Designing a nanobody against a putative RNA-directed DNA polymerase

The binder covers a mostly helical surface, along with a loop near the start of the target chain, where hydrophobic side chains lie among polar and charged ones. The target is a putative RNA-directed DNA polymerase, possibly just one domain of it. All structures and binding outcomes here are computed, and none has been measured.

Target sequence: MSKFDIEKFDGKISFSIWRVQMRVVLIQSRLKKVLDGKSKKPTSMTDDQWDELDEKTLSSIQLCLSNEVLLEVANKETVAALWLKLETLYMT

Starting nanobody: QVQLVESGGGSVQAGGSLRLSCAASGNVSSLDVMGWFRQGPGKEREGVASIILILGSTYYTDSVKGRFTISQDNAKNTIYLQMNSLKPEDTAMYFCAGARARSVRGVFDLDYGYWGRGTQVTVSS

Backbone model:
């Protein structure tokens, strides 16, 4: 699967498949650590650098969600929190 | 401040191909998404293709899917639009645009704050 072809998650397509595809994209972009939360911040990175990376990654993942799904997770302020909420809502 | 400069527009016959380029300069790290928009004669400006820069994810309007390909070269801060199988209906001024996604509600109501001057694409029968 190409990282250029990930579909927006709309709550109607398979979350399990979309989740795998998004994880592949994040791994390829070296952003997987952001999914796992701040405990995975490299010691070479400042807290401010981590927060900027997390915010940019969060905004980018939100662009891959339909408006309906985004409303369910819009109050999450980190990638890790958003990802956990999506898994809670859609992984059965 | 981000500056966007398009190139590659021109005239072709139907069935032909063109490749547009958009070079970004300035504070390019502030951008989350770049994309191509077009405005044909007497029409509203419409989105054509977009790319989420950090993820590489791409999106297309239905009328160009399978014919157009957006891509990026991160080393050059440049995006491209490869336009194949061009039709007269593709005739438009093509604009490069960039946005910083907001971290709050309305992420799909993007405020594209940076625009190029546009490059004309004309497809004759």
């Amino acid at each position: 699967m190409s990282k250029f072809d990930i579909e927006k998650f709309d709550g109607k397509i398979s979350f399990s498949i979309w989740r795998v595809q998004m994880r592949v994209v994040l791994i390829q972009s070296r952003l997987k650590k952001v999914l796992d939360g701040k405990s995975k911040k490299p010691t070479s990175m400042t807290d401010d650098q981590w927060d900027e990376l997390d915010e940019k990654t969060l905004s980018s993942i939100q662009l891959c969600l339909s408006n309906e799904v985004l409303l369910e997770v819009a109050n999450k302020e980190t990638v890790a929190a958003l990802w956990l909420k999506l898994e809670t809502l859609y992984m059965t | 401040q981000v500056q966007l400069v398009e190139s590659g527009g021109g005239s072709v016959q139907a069935g032909g191909s063109l490749r547009l380029s958009c070079a970004a300069s300035g504070n390019v790290s502030s951008l989350d998404v770049m994309g191509w928009f077009r405005q044909g004669p007497g029409k509203e400006r419409e989105g054509v293709a977009s790319i989420i820069l950090i993820l590489g994810s791409t999106y297309y309007t239905d009328s160009v899917k399978g014919r157009f390909t957006i891509s990026q070269d991160n080393a050059k801060n440049t995006i491209y639009l490869q336009m194949n199988s061009l039709k007269p209906e593709d005739t438009a001024m093509y604009f490069c645009a960039g946005a910083r996604a907001r971290s709050v509600r309305g992420v799909f109501d993007l405020d594209y704050g940076y625009w190029g001057r546009g490059t004309q694409v004309t497809v004759s029968s």

Residues are numbered sequentially along each chain, without an antibody numbering scheme. Each round changes the parent sequence, meaning the best design so far, and is compared with it.

Would I52M with Y59W disrupt binding to the target? No, predicted binding looks undisturbed. In CDR2, I52 lies against target S60 and L63, whereas M52 reaches F4, L63 and C64. The larger ring at binder position 59 leaves target K8 for M1, K3 and F4. The pose shifts, and binder T58 gains a backbone hydrogen bond with target D5, while binder I54 loses its bond to target S29. Gains and losses seem to cancel, and the parent sequence stays.

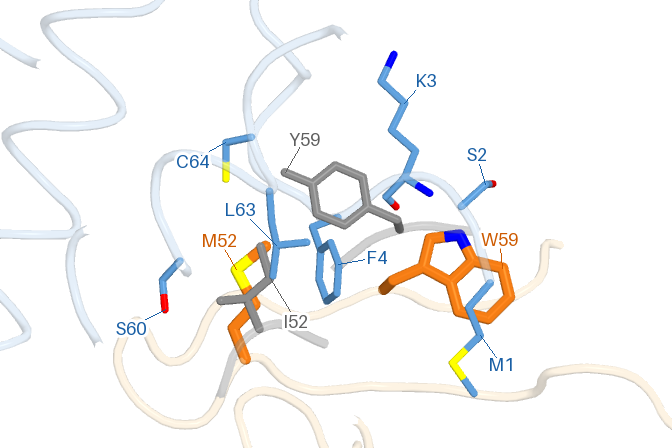
I52M and Y59W near target F4, S60, L63 and C64, with old side chains gray, new ones orange and target residues blue. Throughout, dashed lines are the polar contacts of just the one model drawn; the text counts only contacts that most of the models share.

Does I54L with S103G impair binding? No, it improves predicted binding. In CDR2, L54 gives up the backbone hydrogen bond to target S29 but keeps target L31 and K56 and adds T57 and S60. Binder Y59 also gains a hydrogen bond to the backbone of target I6. In CDR3, S103 only grazes the target, and glycine makes no lasting contact. Leucine may fit its site better, though the two changes cannot be separated. Both carry forward.

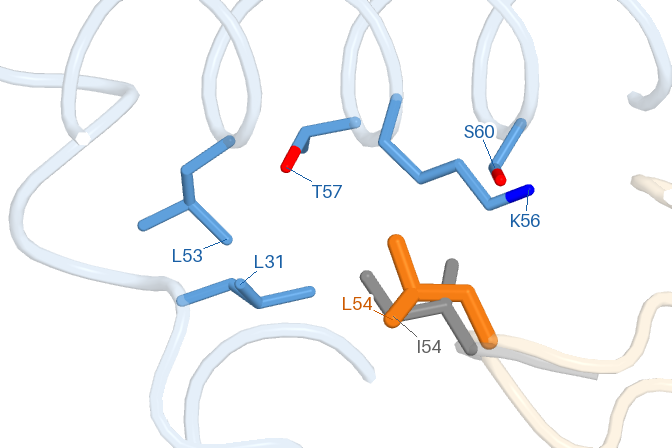
I54L beside target L31, K56, T57 and S60.

Consider S29A with R100Y. Does the pair raise, lower or preserve binding? The prediction is that it preserves it. Binder position 29, in CDR1, hydrogen-bonds to target K56 through its backbone, which alanine does equally well. In CDR3, R100 just brushes target E55, and tyrosine finds no steady partner. Neither change is kept.

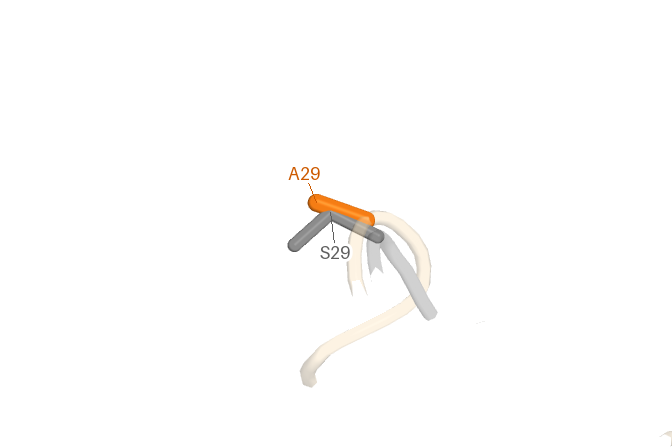
S29A, with no target residue close enough to be drawn.

Do D32E, I51Y and L55S make the nanobody bind better? No, it is predicted to bind far worse, and no reliable pose emerges. In the parent sequence, D32 in CDR1 forms a salt bridge with target K56, L55 in CDR2 rests on target V25 and S60, and I51 makes no steady contact. Serine probably removes useful hydrophobic packing, but any of the three could be responsible. All are dropped.

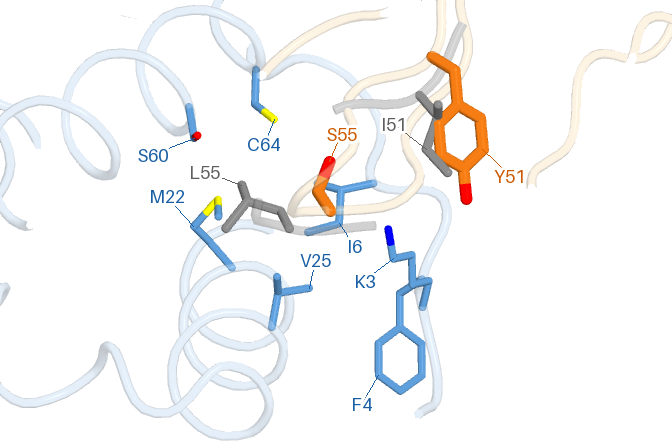
L55S and I51Y, with target F4, I6, V25 and S60 among the residues drawn.

Is binding stronger or weaker with L55I and R105S? Stronger, according to the prediction. I55 covers target V25 and S60 as leucine does, while binder L54 loses touch with S60. In CDR3, R105 has no steady partner, and serine only skims target N67. These contacts do not explain the gain, but both changes join the parent sequence.

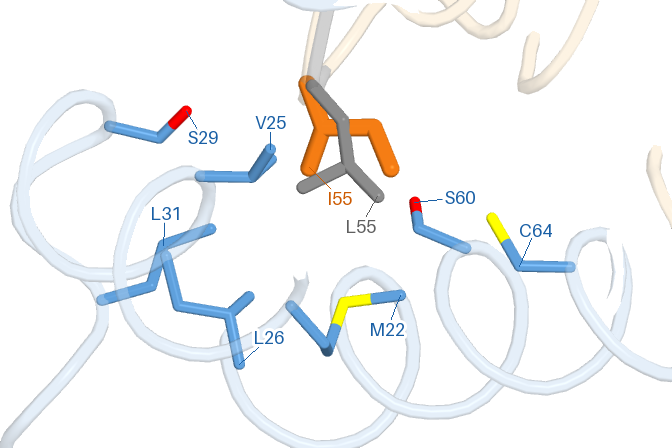
L55I among target V25, L26, S29, L31 and S60.

Would L31F with D32E disrupt binding? Yes, predicted binding falls. Binder L31, in CDR1, makes a backbone hydrogen bond to target K56, and F31 holds no contact. E32 keeps the negative charge but trades the K56 salt bridge for a hydrogen bond to target S59. Binder S29 lets go of K56 too, and binder V104 leaves target Q62 and L70. The larger side chains may unseat CDR1, and both are discarded.

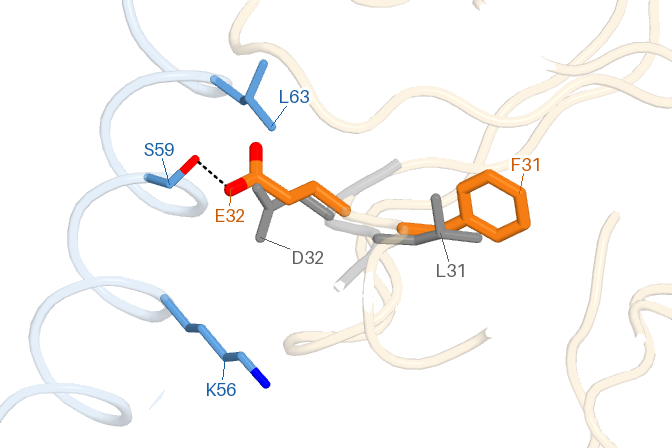
D32E and L31F near target K56, S59 and L63.

Does D32K with L54I impair binding? Yes, severely in the prediction, which yields no trustworthy pose. Lysine puts a positive charge where D32 pairs with target K56, so repulsion is a plausible cause. L54I also undoes the leucine that lies against target L31, K56 and T57, although isoleucine does allow a pose in the starting design. The parent sequence stands.

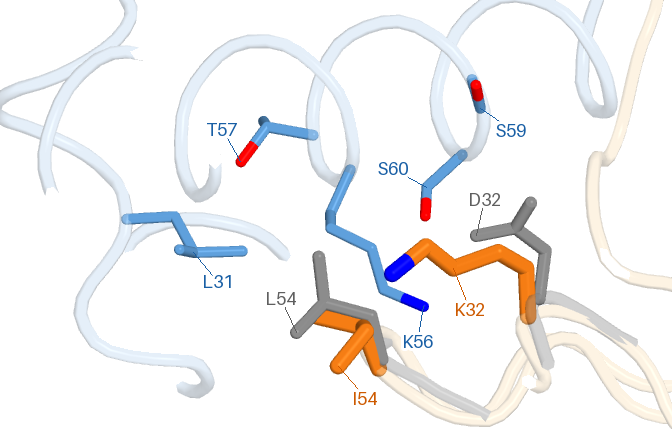
L54I and D32K laid onto the earlier design's pose, near target L31, K56, T57, S59 and S60.

Consider I52T with S105T. Does binding rise, fall or hold? It is predicted to fall sharply, leaving no dependable pose. Binder I52 packs against target S60 and L63, while S105 hardly reaches target N67. Threonine is smaller and more polar than isoleucine, and the hydrophobic methionine is tolerated in the first round, so position 52 is the likelier culprit. Neither change is retained.

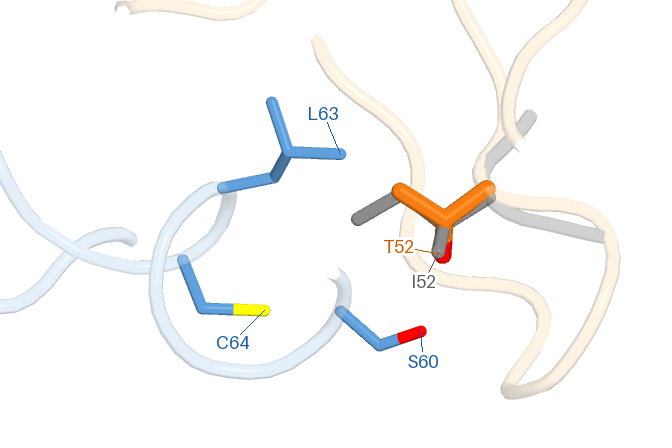
I52T facing target S60, L63 and C64.

Do L54F, S105Y and V107I make the nanobody bind better? No, it is expected to bind worse. F54 touches target L31, K56 and T57, as leucine does. Y105 loses the faint contact with target N67, and position 107 in CDR3 slips off target L63 to graze L70. Binder L31 also loses its bond to target K56, and binder A101 leaves L63. The added bulk may loosen neighbouring contacts, and the set is dropped.

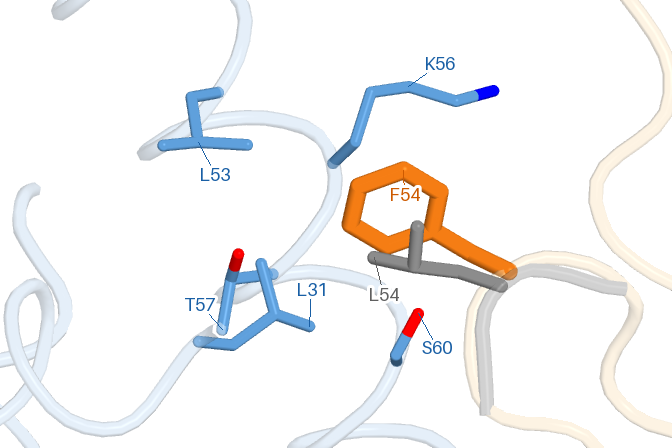
L54F beside target L31, K56, T57 and S60.

Is binding stronger or weaker with D32N, S57V and R100S? Much stronger, as modelled. The pose shifts, and neutral N32 replaces the salt bridge with hydrogen bonds to the backbone of target K56 and to S59 and S60. In CDR2, S57 only skims the surface, whereas valine settles against hydrophobic target I6 and V25. S100 gives up the salt bridge that R100 makes with target E55 in this parent sequence. The new hydrogen bonds and packing seem to outweigh both lost charge pairs, though no single change can be credited. All three carry forward.

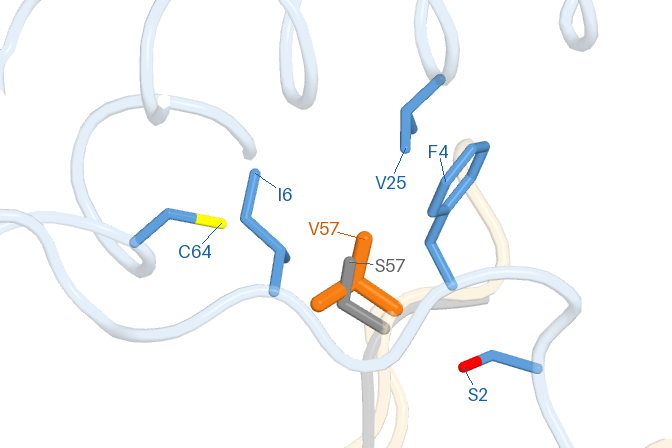
S57V near target F4, I6, V25 and C64.

Would V28I with V107I disrupt binding? No, computed binding is about the same. Position 28 in CDR1 stays clear of the target with either residue. I107 keeps target L63 and adds K8, and binder R102 gains a backbone hydrogen bond to target S59. The extra contacts bring no clear benefit, so the parent sequence stays.

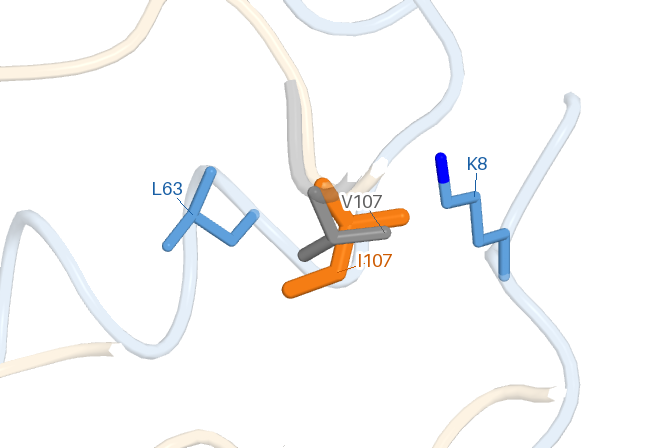
V107I beside target K8 and L63.

Do N32D, I55L and V57K impair binding? Yes, predicted binding drops steeply, with no credible pose. The changes remove the amide that bonds to target K56, S59 and S60, reshape the side chain on V25, and put a charge where valine meets target I6 and V25. D32 and L55 both allow a pose in earlier designs, which casts suspicion on lysine without proving it responsible. None is kept.

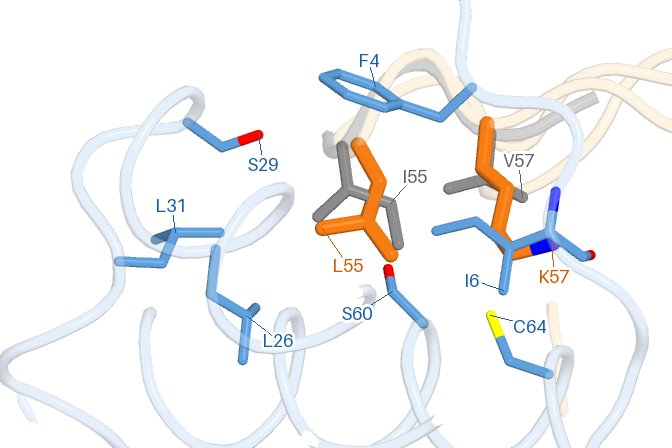
I55L and V57K near target I6, L26, L31 and S60.

Consider I55F, G56H and V104Y. Do they raise, lower or preserve binding? They lower it greatly in the prediction. F55 extends beyond target V25 and S60 to M22, L26, L31, T57 and I61. H56 in CDR2 grazes target K3 instead of S2, and Y104 in CDR3 loses a light touch on target L63. Binder N32 also loses its bond to the backbone of target K56. The ring may wedge the loops out of place despite its many neighbours, though losing the flexible glycine could matter too. The set is discarded.

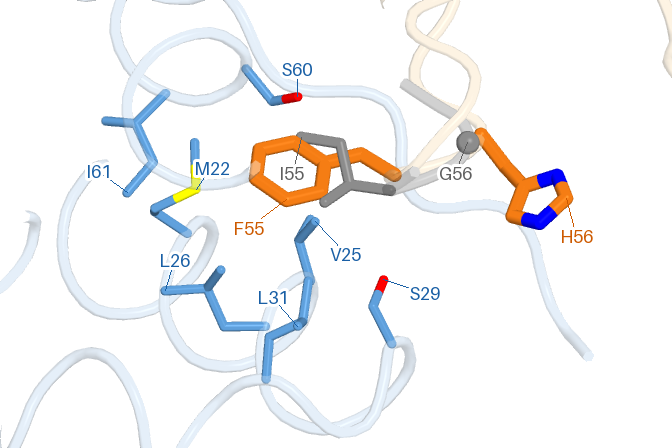
I55F and G56H with target M22, V25, L26, L31, S60 and I61.

Does R102N with S105H make the nanobody bind better? No, predicted binding stays about level. In CDR3, R102 only brushes the target, while N102 hydrogen-bonds to target E55 and, through its backbone, to S59. H105 rests on target L70, and binder A101 gains E55. Why these additions do not help is unclear, and the parent sequence remains.

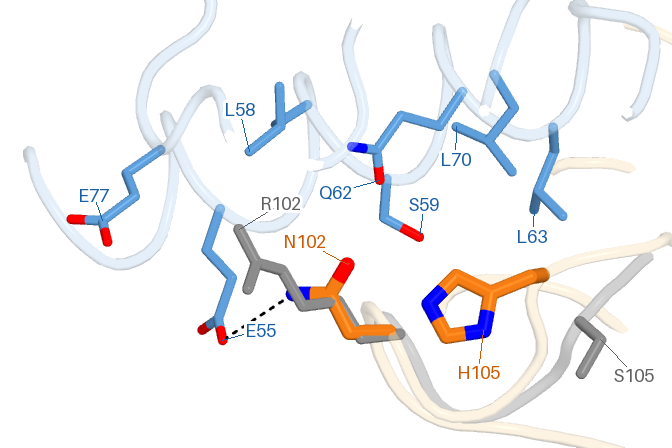
R102N and S105H near target E55, S59, L63 and L70.

Is binding stronger or weaker with N32D and R102T? Far weaker, by prediction. D32 regains the salt bridge with target K56 but loses the hydrogen bonds to its backbone and to S59 and S60. T102 loses arginine's slight contacts with target E55, L58 and S59. Since position 102 tolerates asparagine, the lost bonds at 32 are the likelier cause, though threonine is not tested alone. Both changes are dropped.

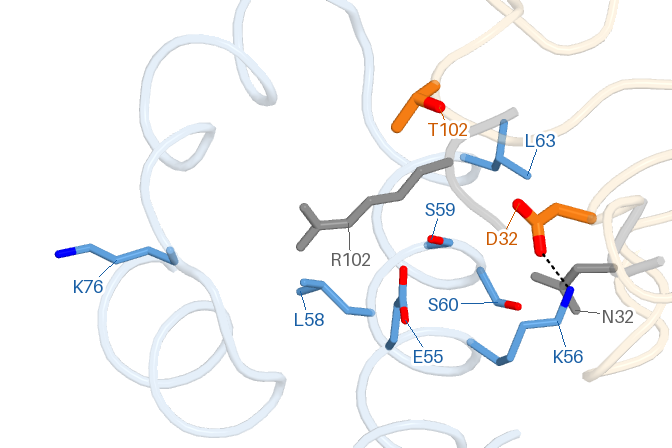
N32D and R102T near target E55, K56, S59 and S60.

Would S29G with I55V disrupt binding? No, it looks undisturbed in the model. Binder G29 keeps the backbone hydrogen bond to target K56, which needs no side chain. V55 still covers target V25 and S60, and binder R102 gains a backbone bond to target S59. The parent sequence is unchanged.

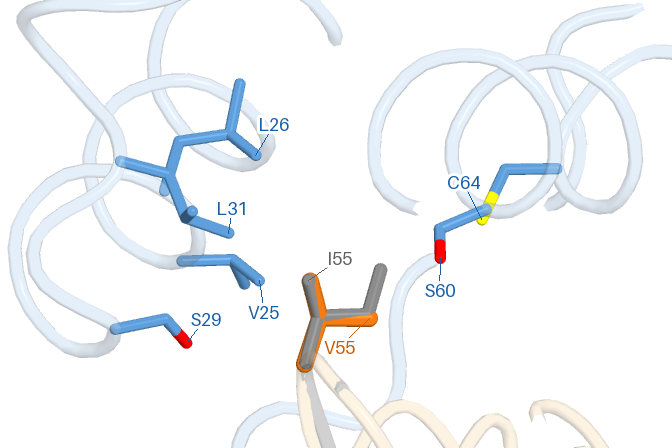
I55V among target V25, L26, L31 and S60.

The best design overall comes from the tenth round and carries D32N, I54L, L55I, S57V, R100S, S103G and R105S. It is predicted to bind far better than the start, with a confidently modelled interface.

Final nanobody: QVQLVESGGGSVQAGGSLRLSCAASGNVSSLNVMGWFRQGPGKEREGVASIILLIGVTYYTDSVKGRFTISQDNAKNTIYLQMNSLKPEDTAMYFCAGASARGVSGVFDLDYGYWGRGTQVTVSS

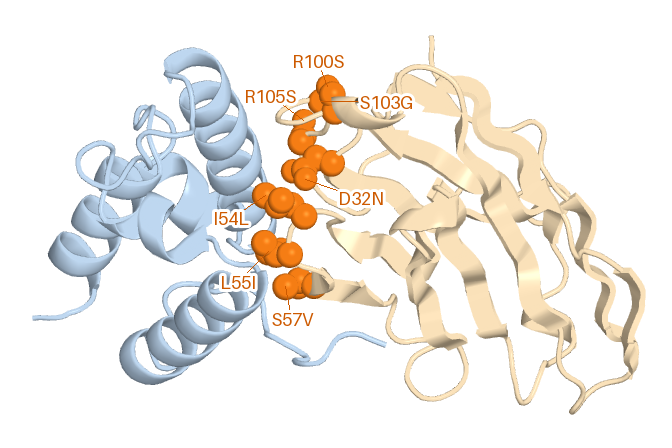
The final complex, with the target pale blue, the binder pale orange and side chains that differ from the start as orange spheres.

The predictions favor a binder that combines hydrogen bonds from CDR1 with hydrophobic packing from CDR2. They prefer asparagine at binder position 32, facing target K56, S59 and S60, while position 29 holds K56 by its backbone and accepts serine, alanine or glycine. In CDR2, they favor I52 on target S60 and L63, L54 on target L31, K56 and T57, isoleucine or valine at 55 on target V25 and S60, and V57 on target I6 and V25. Binder Y59 covers target K8 and C64, and valine or isoleucine at 107 covers target L63.

The predictions argue against a charge at binder position 32, polar replacements at 52 and 55, lysine at 57, and phenylalanine at 31, 54 or 55. Each of these warnings is an inference from changes made together. Extra contacts from CDR3 bring no clear predicted gain, and added bulk is best avoided where it costs the hydrogen bonds around target K56.